The site on the target, a mechanosensitive ion channel MscS porin domain-containing protein from Enterobacteriaceae, posed a problem of mixed chemistry: a binder had to cover a long helical surface on which leucines and valines lay among glutamines and charged side chains. The starting design was a 71-residue minibinder of two helices joined by a loop. All structures, and all effects of substitutions on binding, were computed rather than measured.

Target sequence: MRQLETRVAQALDDLQNAQNDLASYNSQLVSLQTQPERVQNAMYNASQQLQQIRSRLDGTDVGETALRPSQKVLMQVQQALLNAEIDQQRKSLEGNTVLQDTLQKQRDYVTANSARLEHQLQLLQEAVNSKRLTLTEKTAL

Starting binder sequence: DIKLKIELIKLLKEEIKKLLSKIKKKLKIIQEALKNGDDDDDAQEEIAKLLQEIAKDIKKIEKLIEKLVKL

Folding the sequences together gives this model.
């Protein structure tokens, strides 16, 4: 009886860990599946902001005063930041398909292992019930 | 170990996101100071300090991106 209870406790703990892993993989897969559209939108928005900054740096817009030296440096830093954000997002996409495939395979493995653990728990519970019935029959005699 | 690679990728992405947020907060402070017309020497020195901090944060982001690409 004590060996069966220990095996049940281990299987429940393993199942909990598998369920936690599944939740993490599913969350990451959703993020990766939406990433290409989010990157495309971010790149479009950054391109619009870069055009505005370039227009201000190259000349005087109608109705605007000349840029002070500190304002010019700020706009140059904003330009560098926007370029770095675009580069980061492009490079994050380079591994997107491979990472999705890897996470799907890990999810499939953990799903199969969870089904195996659930079946093992069912068999362990049946063994516990069988021993209780045998003990009850002996006691009633 | 594939599970360790997945966790490392997640941690690197979260650190990049935090640095981007810090940079954007510093840029907001600079933009508000310039909008209010702060021209004195103390305001210009504070703006220069924030710009230098942003340049360091951008370099940290570039290093983290290189680690992410290497796996």
């Amino acid at each position: 009886m004590r060996q069966l209870e220990t095996r049940v406790a281990q299987a429940l703990d393993d199942l909990q860990n598998a369920q936690n892993d599944l939740a993490s993989y599913n969350s990451q897969l959703v993020s990766l599946q939406t990433q290409p559209e989010r990157v495309q939108n971010a790149m479009y928005n950054a391109s619009q902001q870069l055009q505005q900054i370039r227009s201000r740096l190259d000349g005087t817009d109608v109705g605007e005063t000349a840029l002070r030296p500190s304002q010019k440096v700020l706009m140059q830093v904003q330009q560098a930041l926007l370029n770095a954000e675009i580069d980061q997002q492009r490079k994050s996409l380079e591994g997107n398909t491979v990472l999705q495939d890897t996470l799907q395979k890990q999810r499939d493995y953990v799903t199969a292992n969870s089904a195996r653990l659930e079946h093992q728990l069912q068999l362990l519970q049946e063994a516990v019930n069988s021993k209780r019935l045998t003990l009850t029959e002996k006691t009633a005699l | 170990d594939i599970k360790l690679k997945i966790e490392l990728i997640k941690l690197l992405k979260e650190e990049i996101k935090k640095l981007l947020s810090k940079i954007k907060k510093k840029l907001k402070i600079i933009q508000e100071a310039l909008k209010n017309g702060d021209d004195d020497d103390d305001a210009q020195e504070e703006i220069a300090k924030l710009l230098q901090e942003i340049a360091k944060d951008i370099k940290k982001i570039e290093k983290l991106i290189e680690k992410l690409v290497k796996l």

In the starting model, the binder's first helix ran from target Gln106 and Leu103 past Leu81 to Leu74, and its second helix returned toward target Lys91. Each trial was made on, and compared with, the best design so far, termed the template.

With Ile23Lys, Lys24Ile and Leu27Asn, the binder was predicted to hold the target less firmly. In the template, these first-helix positions had respectively packed against target Leu81, formed a salt bridge with Glu85 and rested on Gln78. The variant could not be placed reliably, but a charge beside a leucine and a hydrocarbon beside a carboxylate were both plausible mismatches.

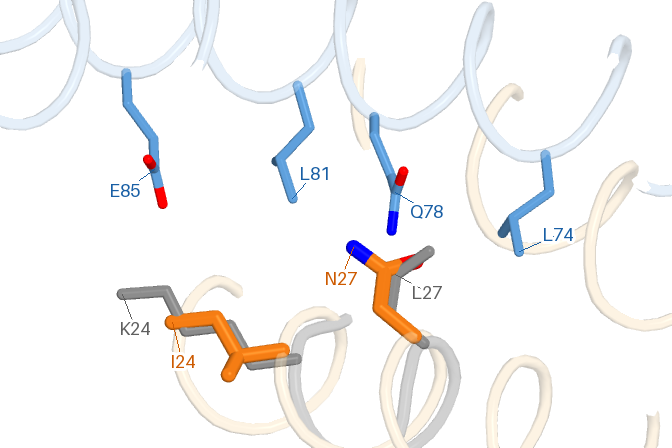
Leu27Asn and Lys24Ile are overlaid on the earlier pose, with old side chains gray, new ones orange, and target Leu74, Gln78, Leu81 and Glu85 blue. The close-ups each come from a single predicted structure, whose polar contacts are dashed; the discussion ignores those that don't recur across predictions.

An assessment of Ile6Tyr, Ile23Tyr and Leu27Ser predicted weaker binding. Binder Ile6 had lain against target Tyr25 and Leu103, Ile23 against Leu81, and Leu27 against Gln78. No dependable pose emerged. The aromatic rings may have been too bulky for sites that suited isoleucine, while serine offered little packing surface.

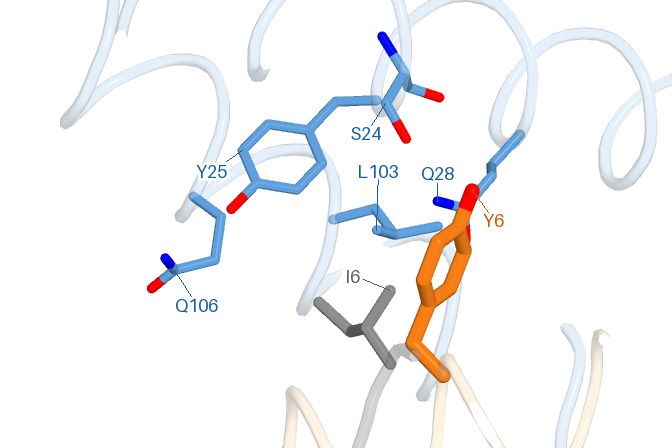
Ile6Tyr is overlaid on the earlier pose near target Tyr25, Leu103 and Gln106.

Carrying Lys13Met, Ile23Trp, Gln31Leu and Leu51Phe, the binder was impaired in predicted binding. Its Lys13 and Gln31 had only grazed the target, whereas Ile23 had met target Leu81, and Leu51, on the second helix, had covered Val73, Leu74 and Val77. The variant's placement was uncertain; the large rings possibly crowded these aliphatic contacts.

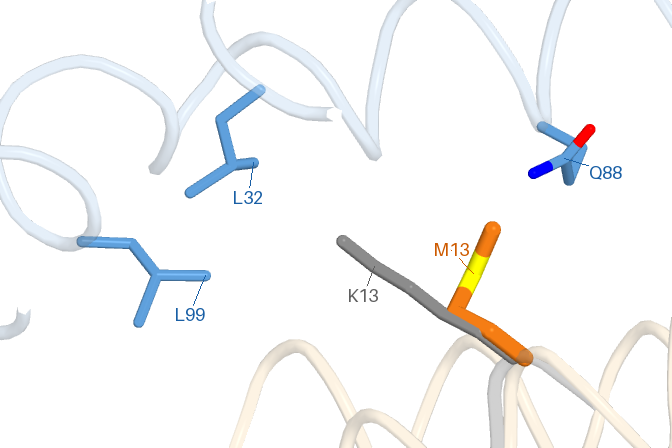
Lys13Met is overlaid on the earlier pose near target Leu32, Gln88 and Leu99.

Where Ile6Met, Ile9Asp, Leu20Ala and Leu51Arg were introduced, predicted affinity slipped. Binder Ile6 had contacted target Tyr25 and Leu103, Ile9 had met Leu99, and Leu20 had met Glu85. Arg51 would have brought a charge to the target's nonpolar patch around Leu74, a likely liability, although no reliable pose was available to confirm this. The starting design remained the template.

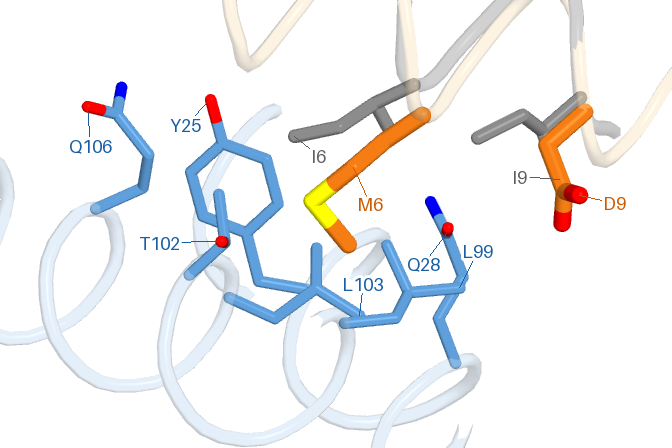
Ile6Met and Ile9Asp are overlaid on the earlier pose near target Tyr25, Leu99 and Leu103.

With Ile30Val and Asp38Glu, the binder held the target more firmly in the model. Its Val30, one carbon smaller than isoleucine, still packed against target Leu74, and loop position 38 made no lasting contact before or after. The contacts did not explain the gain. Both substitutions were carried forward.

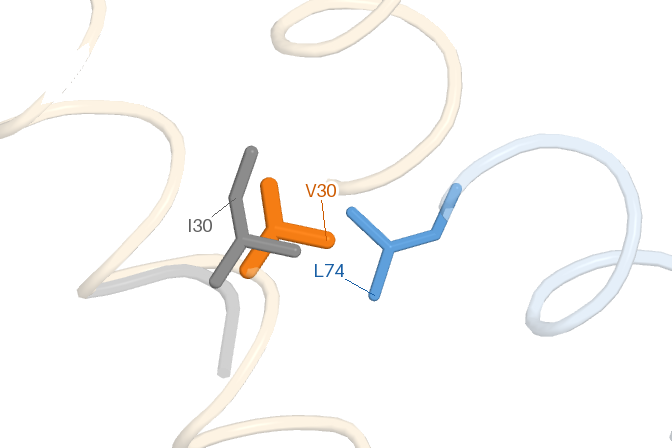
Ile30Val is shown beside target Leu74.

Evaluation of Ile2Leu, Lys13Glu and Gln44Asn suggested little change in predicted binding. Binder Leu2 settled against target Thr102, which isoleucine had only brushed, while the shorter Asn44 lost a hydrogen bond to target Ser70. These effects may have offset each other. Binder position 13 stayed marginal near target Ser92 despite its reversed charge, and the template was retained.

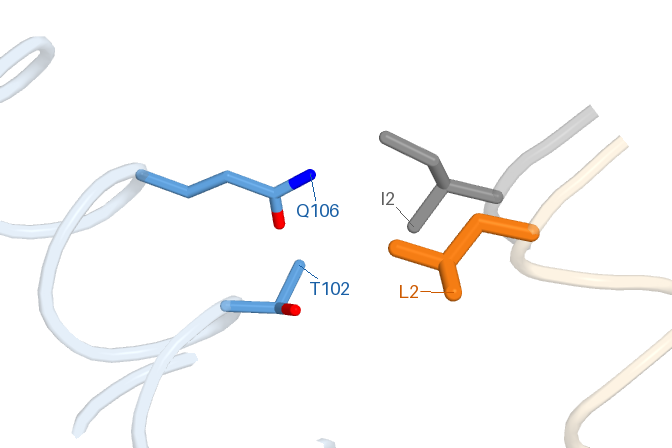
Ile2Leu is shown with target Thr102 and Gln106.

Carrying Ile6Thr, Leu34Gln and Asp39Met, the binder was computed to bind less well than the template. Its Ile6 had packed against target Leu103, Leu34 had covered Ser70, Gln71 and Leu74, and Asp39 in the loop had paired with Arg68. No trustworthy pose was found. Methionine could not preserve the salt bridge, and polar side chains at both ends of the first helix may have weakened packing.

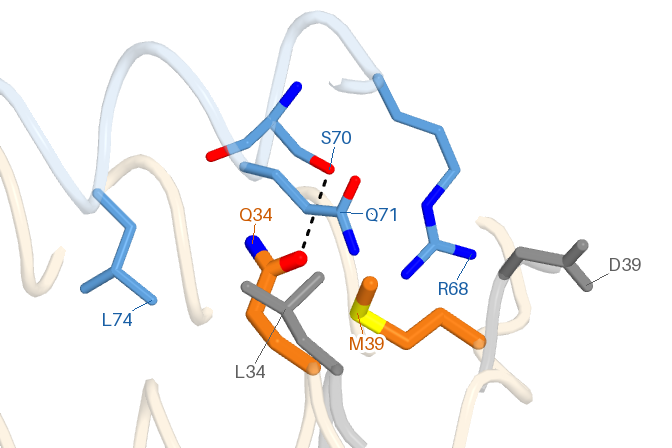
Leu34Gln and Asp39Met are shown with target Arg68, Ser70, Gln71 and Leu74.

Where Leu34Glu, Leu51Met and Ile65Thr were made, modelled affinity fell. Binder Leu34 and Leu51 had shared target Leu74, while Ile65 had lain along target Gln88 and Lys91. The new contacts could not be established. A carboxylate beside target Leu74 was one plausible cause, but its effect was inseparable from those of the flexible methionine and the smaller, polar threonine.

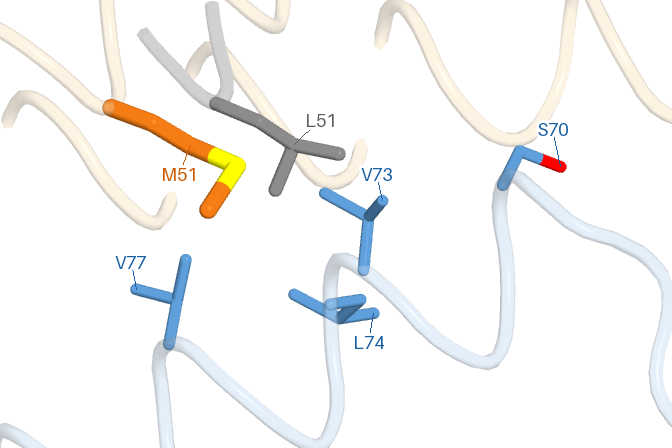
Leu51Met is shown with target Ser70, Val73, Leu74 and Val77.

With Ile2Val, Ser21Ala and Ile54Ala, the binder was expected to grip the target more tightly. Its Val2 packed against target Gln106, previously only grazed, while Ala54 largely withdrew from target Val77 and binder Leu27 moved from Gln78 onto that valine. Binder position 21 stayed outside the interface. Alanine favors helices, so a steadier fold may have contributed alongside the repacking. This variant became the template.

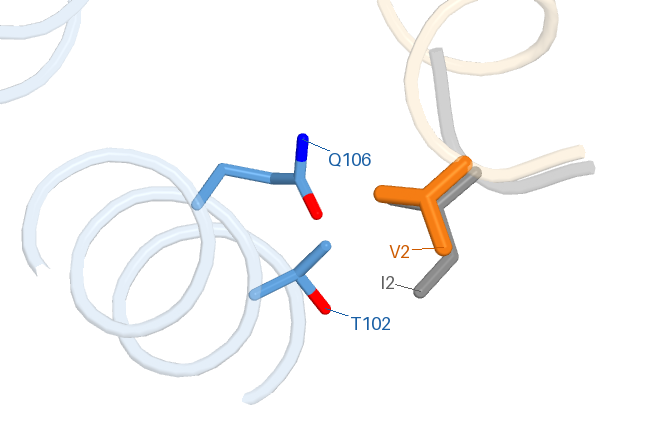
Ile2Val is shown with target Thr102 and Gln106.

On assessment, Lys3Ile and Ile9Tyr appeared neutral for predicted binding. Binder Tyr9 kept the contact with target Leu99 and added a hydrogen bond to the Ser92 backbone; binder Ile6 also gained target Leu99, and Ile65 gained Asp87. Against this, the salt bridge from binder Lys3 to target Asp21 disappeared, as did Val2's packing against Gln106. Gains and losses apparently balanced, and neither substitution was kept.

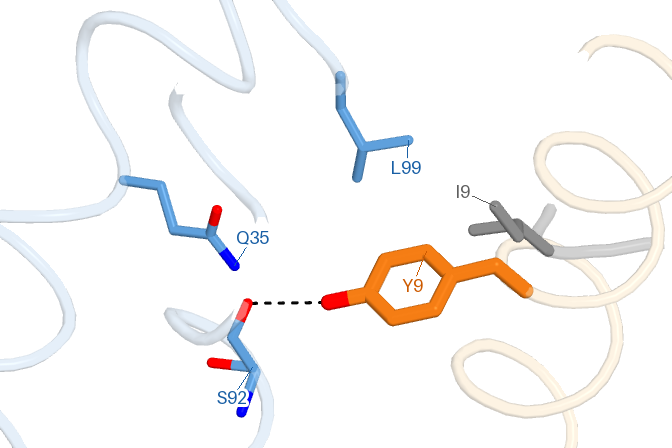
Ile9Tyr is shown with target Gln35, Ser92 and Leu99.

Carrying Asp39Glu and Ala54Ser, the binder was essentially unchanged in computed binding. Its longer Glu39 preserved the salt bridge with target Arg68 and also leaned against that residue, while Ser54, like alanine, scarcely reached target Val77. The main interactions were thus conserved, and the template stood.

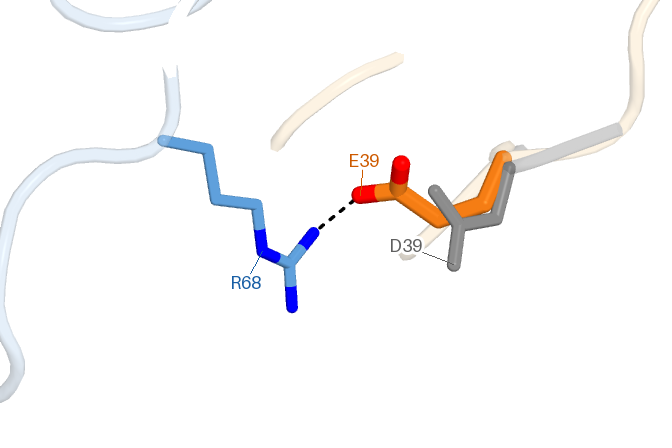
Asp39Glu is shown beside target Arg68.

Where Ile6Val, Leu20Ser, Leu51Gln and Ala54Pro were introduced, predicted affinity declined. The pose shifted: binder position 6 moved from target Leu103 to Leu99, and Ser20 hydrogen-bonded to Glu85 where leucine had packed. Binder Gln51 bonded to the target's Ser70 backbone and kept Val73 but released Leu74 and Val77. Contacts with target Asp21 and Gln106 lapsed as others formed at Ala84 and Ser92. The new hydrogen bonds may not have repaid the lost nonpolar packing, and binder Pro54, still marginal at the interface, may have strained its helix.

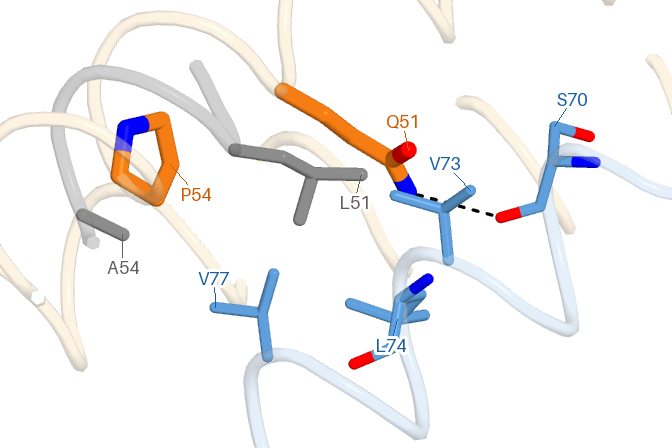
Leu51Gln and Ala54Pro are shown with target Ser70, Val73, Leu74 and Val77.

With Leu34Ile and Ile65Val, the binder was predicted to hold the target more firmly. Its Ile34 retained target Ser70, Gln71 and Leu74 and added a backbone hydrogen bond to Arg68, while Val65 retained Gln88 and Lys91. Elsewhere, binder Ile6 gained packing against target Tyr25, Thr102 and Gln106, suggesting that small changes in shape had improved the overall seating. Both substitutions entered the template.

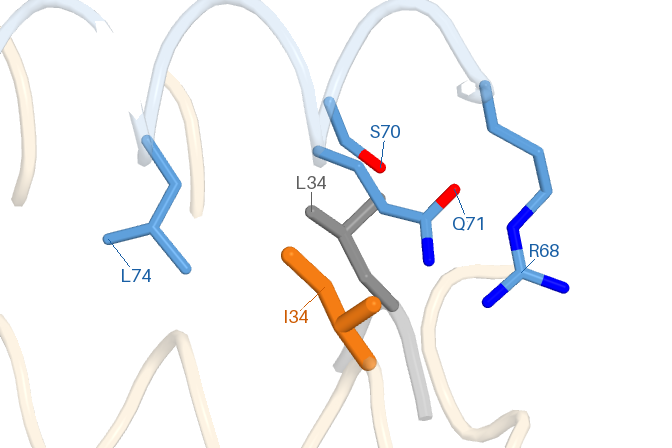
Leu34Ile is shown with target Arg68, Ser70, Gln71 and Leu74.

Evaluation of Lys10Gln, Leu20Asn and Leu51Pro predicted about the same binding. Binder Gln10 turned a glancing contact with target Gln28 into packing, and Asn20 exchanged packing against Glu85 for a hydrogen bond to Gln88. Binder Pro51 kept target Val73 and Val77 but lost Leu74; the binder's Ile16, Lys24 and Val30 also lost contacts. Proline usually disturbs helices, but binder Ile47 and Leu50 gained packing around the same valines and may have compensated. The template was unchanged.

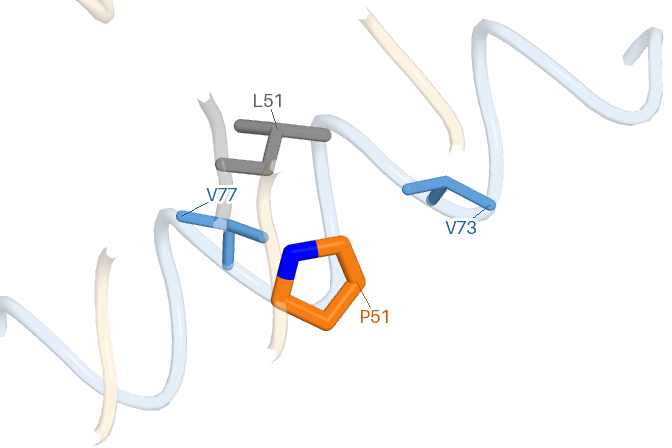
Leu51Pro is shown near target Val73 and Val77, with the old binder overlaid on the new pose.

Carrying Ile58Tyr and Val69Asp, the binder was severely impaired in predicted binding. On its second helix, Ile58 had fitted against target Ala80 and Leu81, and Val69 against Lys91. The variant had no credible pose. Tyrosine was plausibly too large where the helix approached a small alanine, although a contribution from the aspartate could not be excluded.

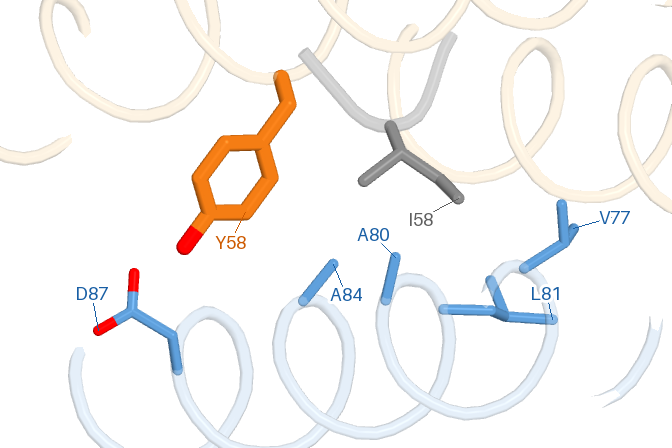
Ile58Tyr is shown with target Val77, Ala80, Leu81 and Ala84.

Where Ile23His, Leu51Arg, Ile58Arg and Val69Thr were made, computed affinity dropped sharply. Binder Ile23, Leu51 and Ile58 had together covered the target's nonpolar strip from Val73 to Leu81, and Val69 had touched Lys91. Placement was again unreliable. Burying polar or charged groups on that strip would probably have removed their water without supplying partners.

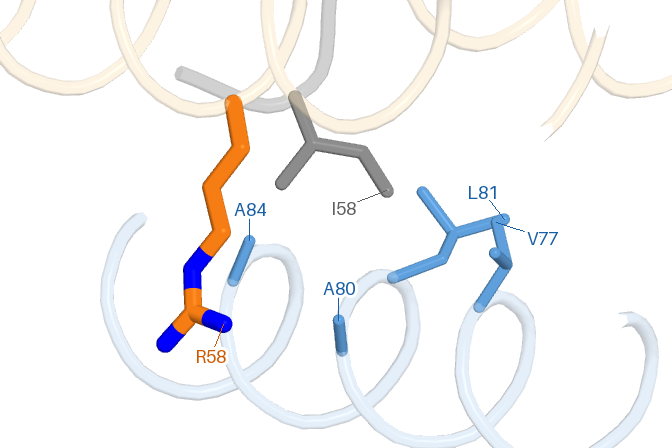
Ile58Arg is overlaid on the earlier pose near target Val77, Ala80, Leu81 and Ala84.

With Ile9Lys, Leu20Arg, Val69Gly and Leu71Val, the modelled binder held the target more firmly. Its Lys9 traded packing against target Leu99 for a hydrogen bond to the Glu94 backbone. Binder Arg20 left target Glu85 to lie against Leu81 and hydrogen-bond to Gln88, a dual role suited to a long chain with a polar tip. Binder Gly69 only skimmed target Lys91 and Glu94, and position 71 remained free. Binder Val2 gained target Leu99, Thr102 and Leu103, while Lys3 lost Asp21 and Ile6 lost Tyr25 and Thr102. No substitution could be credited alone, and all were kept.

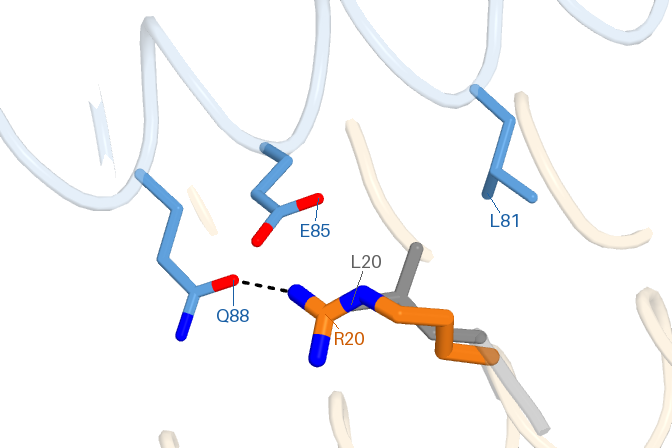
Leu20Arg is shown near target Leu81, Glu85 and Gln88, with the old binder overlaid on the new pose.

This variant was the best overall, with a confidently modelled interface and far better predicted binding than the starting design. It carried Ile2Val, Ile9Lys, Leu20Arg, Ser21Ala, Ile30Val, Leu34Ile, Asp38Glu, Ile54Ala, Ile65Val, Val69Gly and Leu71Val.

Final binder sequence: DVKLKIELKKLLKEEIKKLRAKIKKKLKIVQEAIKNGEDDDDAQEEIAKLLQEAAKDIKKIEKLVEKLGKV

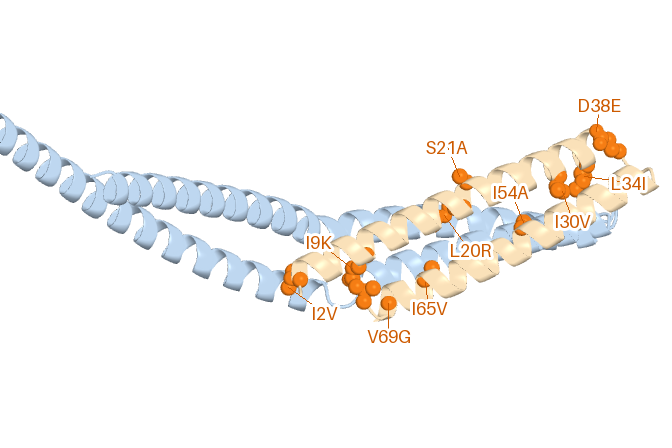
The final complex is shown with the target pale blue, the binder pale orange, and side chains that differ from the start as orange spheres.

Overall, the predictions favored medium-sized aliphatic side chains over the target's strip of Val73, Leu74, Val77, Ala80 and Leu81, supplied by binder Ile23, Leu27, Val30, Leu51 and Ile58, with Ile34 adjoining at target Ser70 and Gln71. Valine suited binder position 2, against target Leu99, Thr102 and Leu103, and position 65, against Asp87, Gln88 and Lys91. Charged residues were accommodated where they found polar partners: binder Lys9 at the target's Glu94 backbone, Arg20 at Gln88, and Glu66 at Lys91, although that glutamate also lay near the like charge of target Asp87. Small side chains sufficed at binder positions 54 and 69.

The predictions disfavored variants with aromatic or charged residues at binder positions 23, 51 or 58, or polar residues at 27 or 34, and the largest losses both involved replacing Ile58. Because substitutions were always made in groups, these preferences remained inferences. They pointed toward keeping the central contacts aliphatic, adjusting their shape in small steps, and placing charges only where the target offered a partner.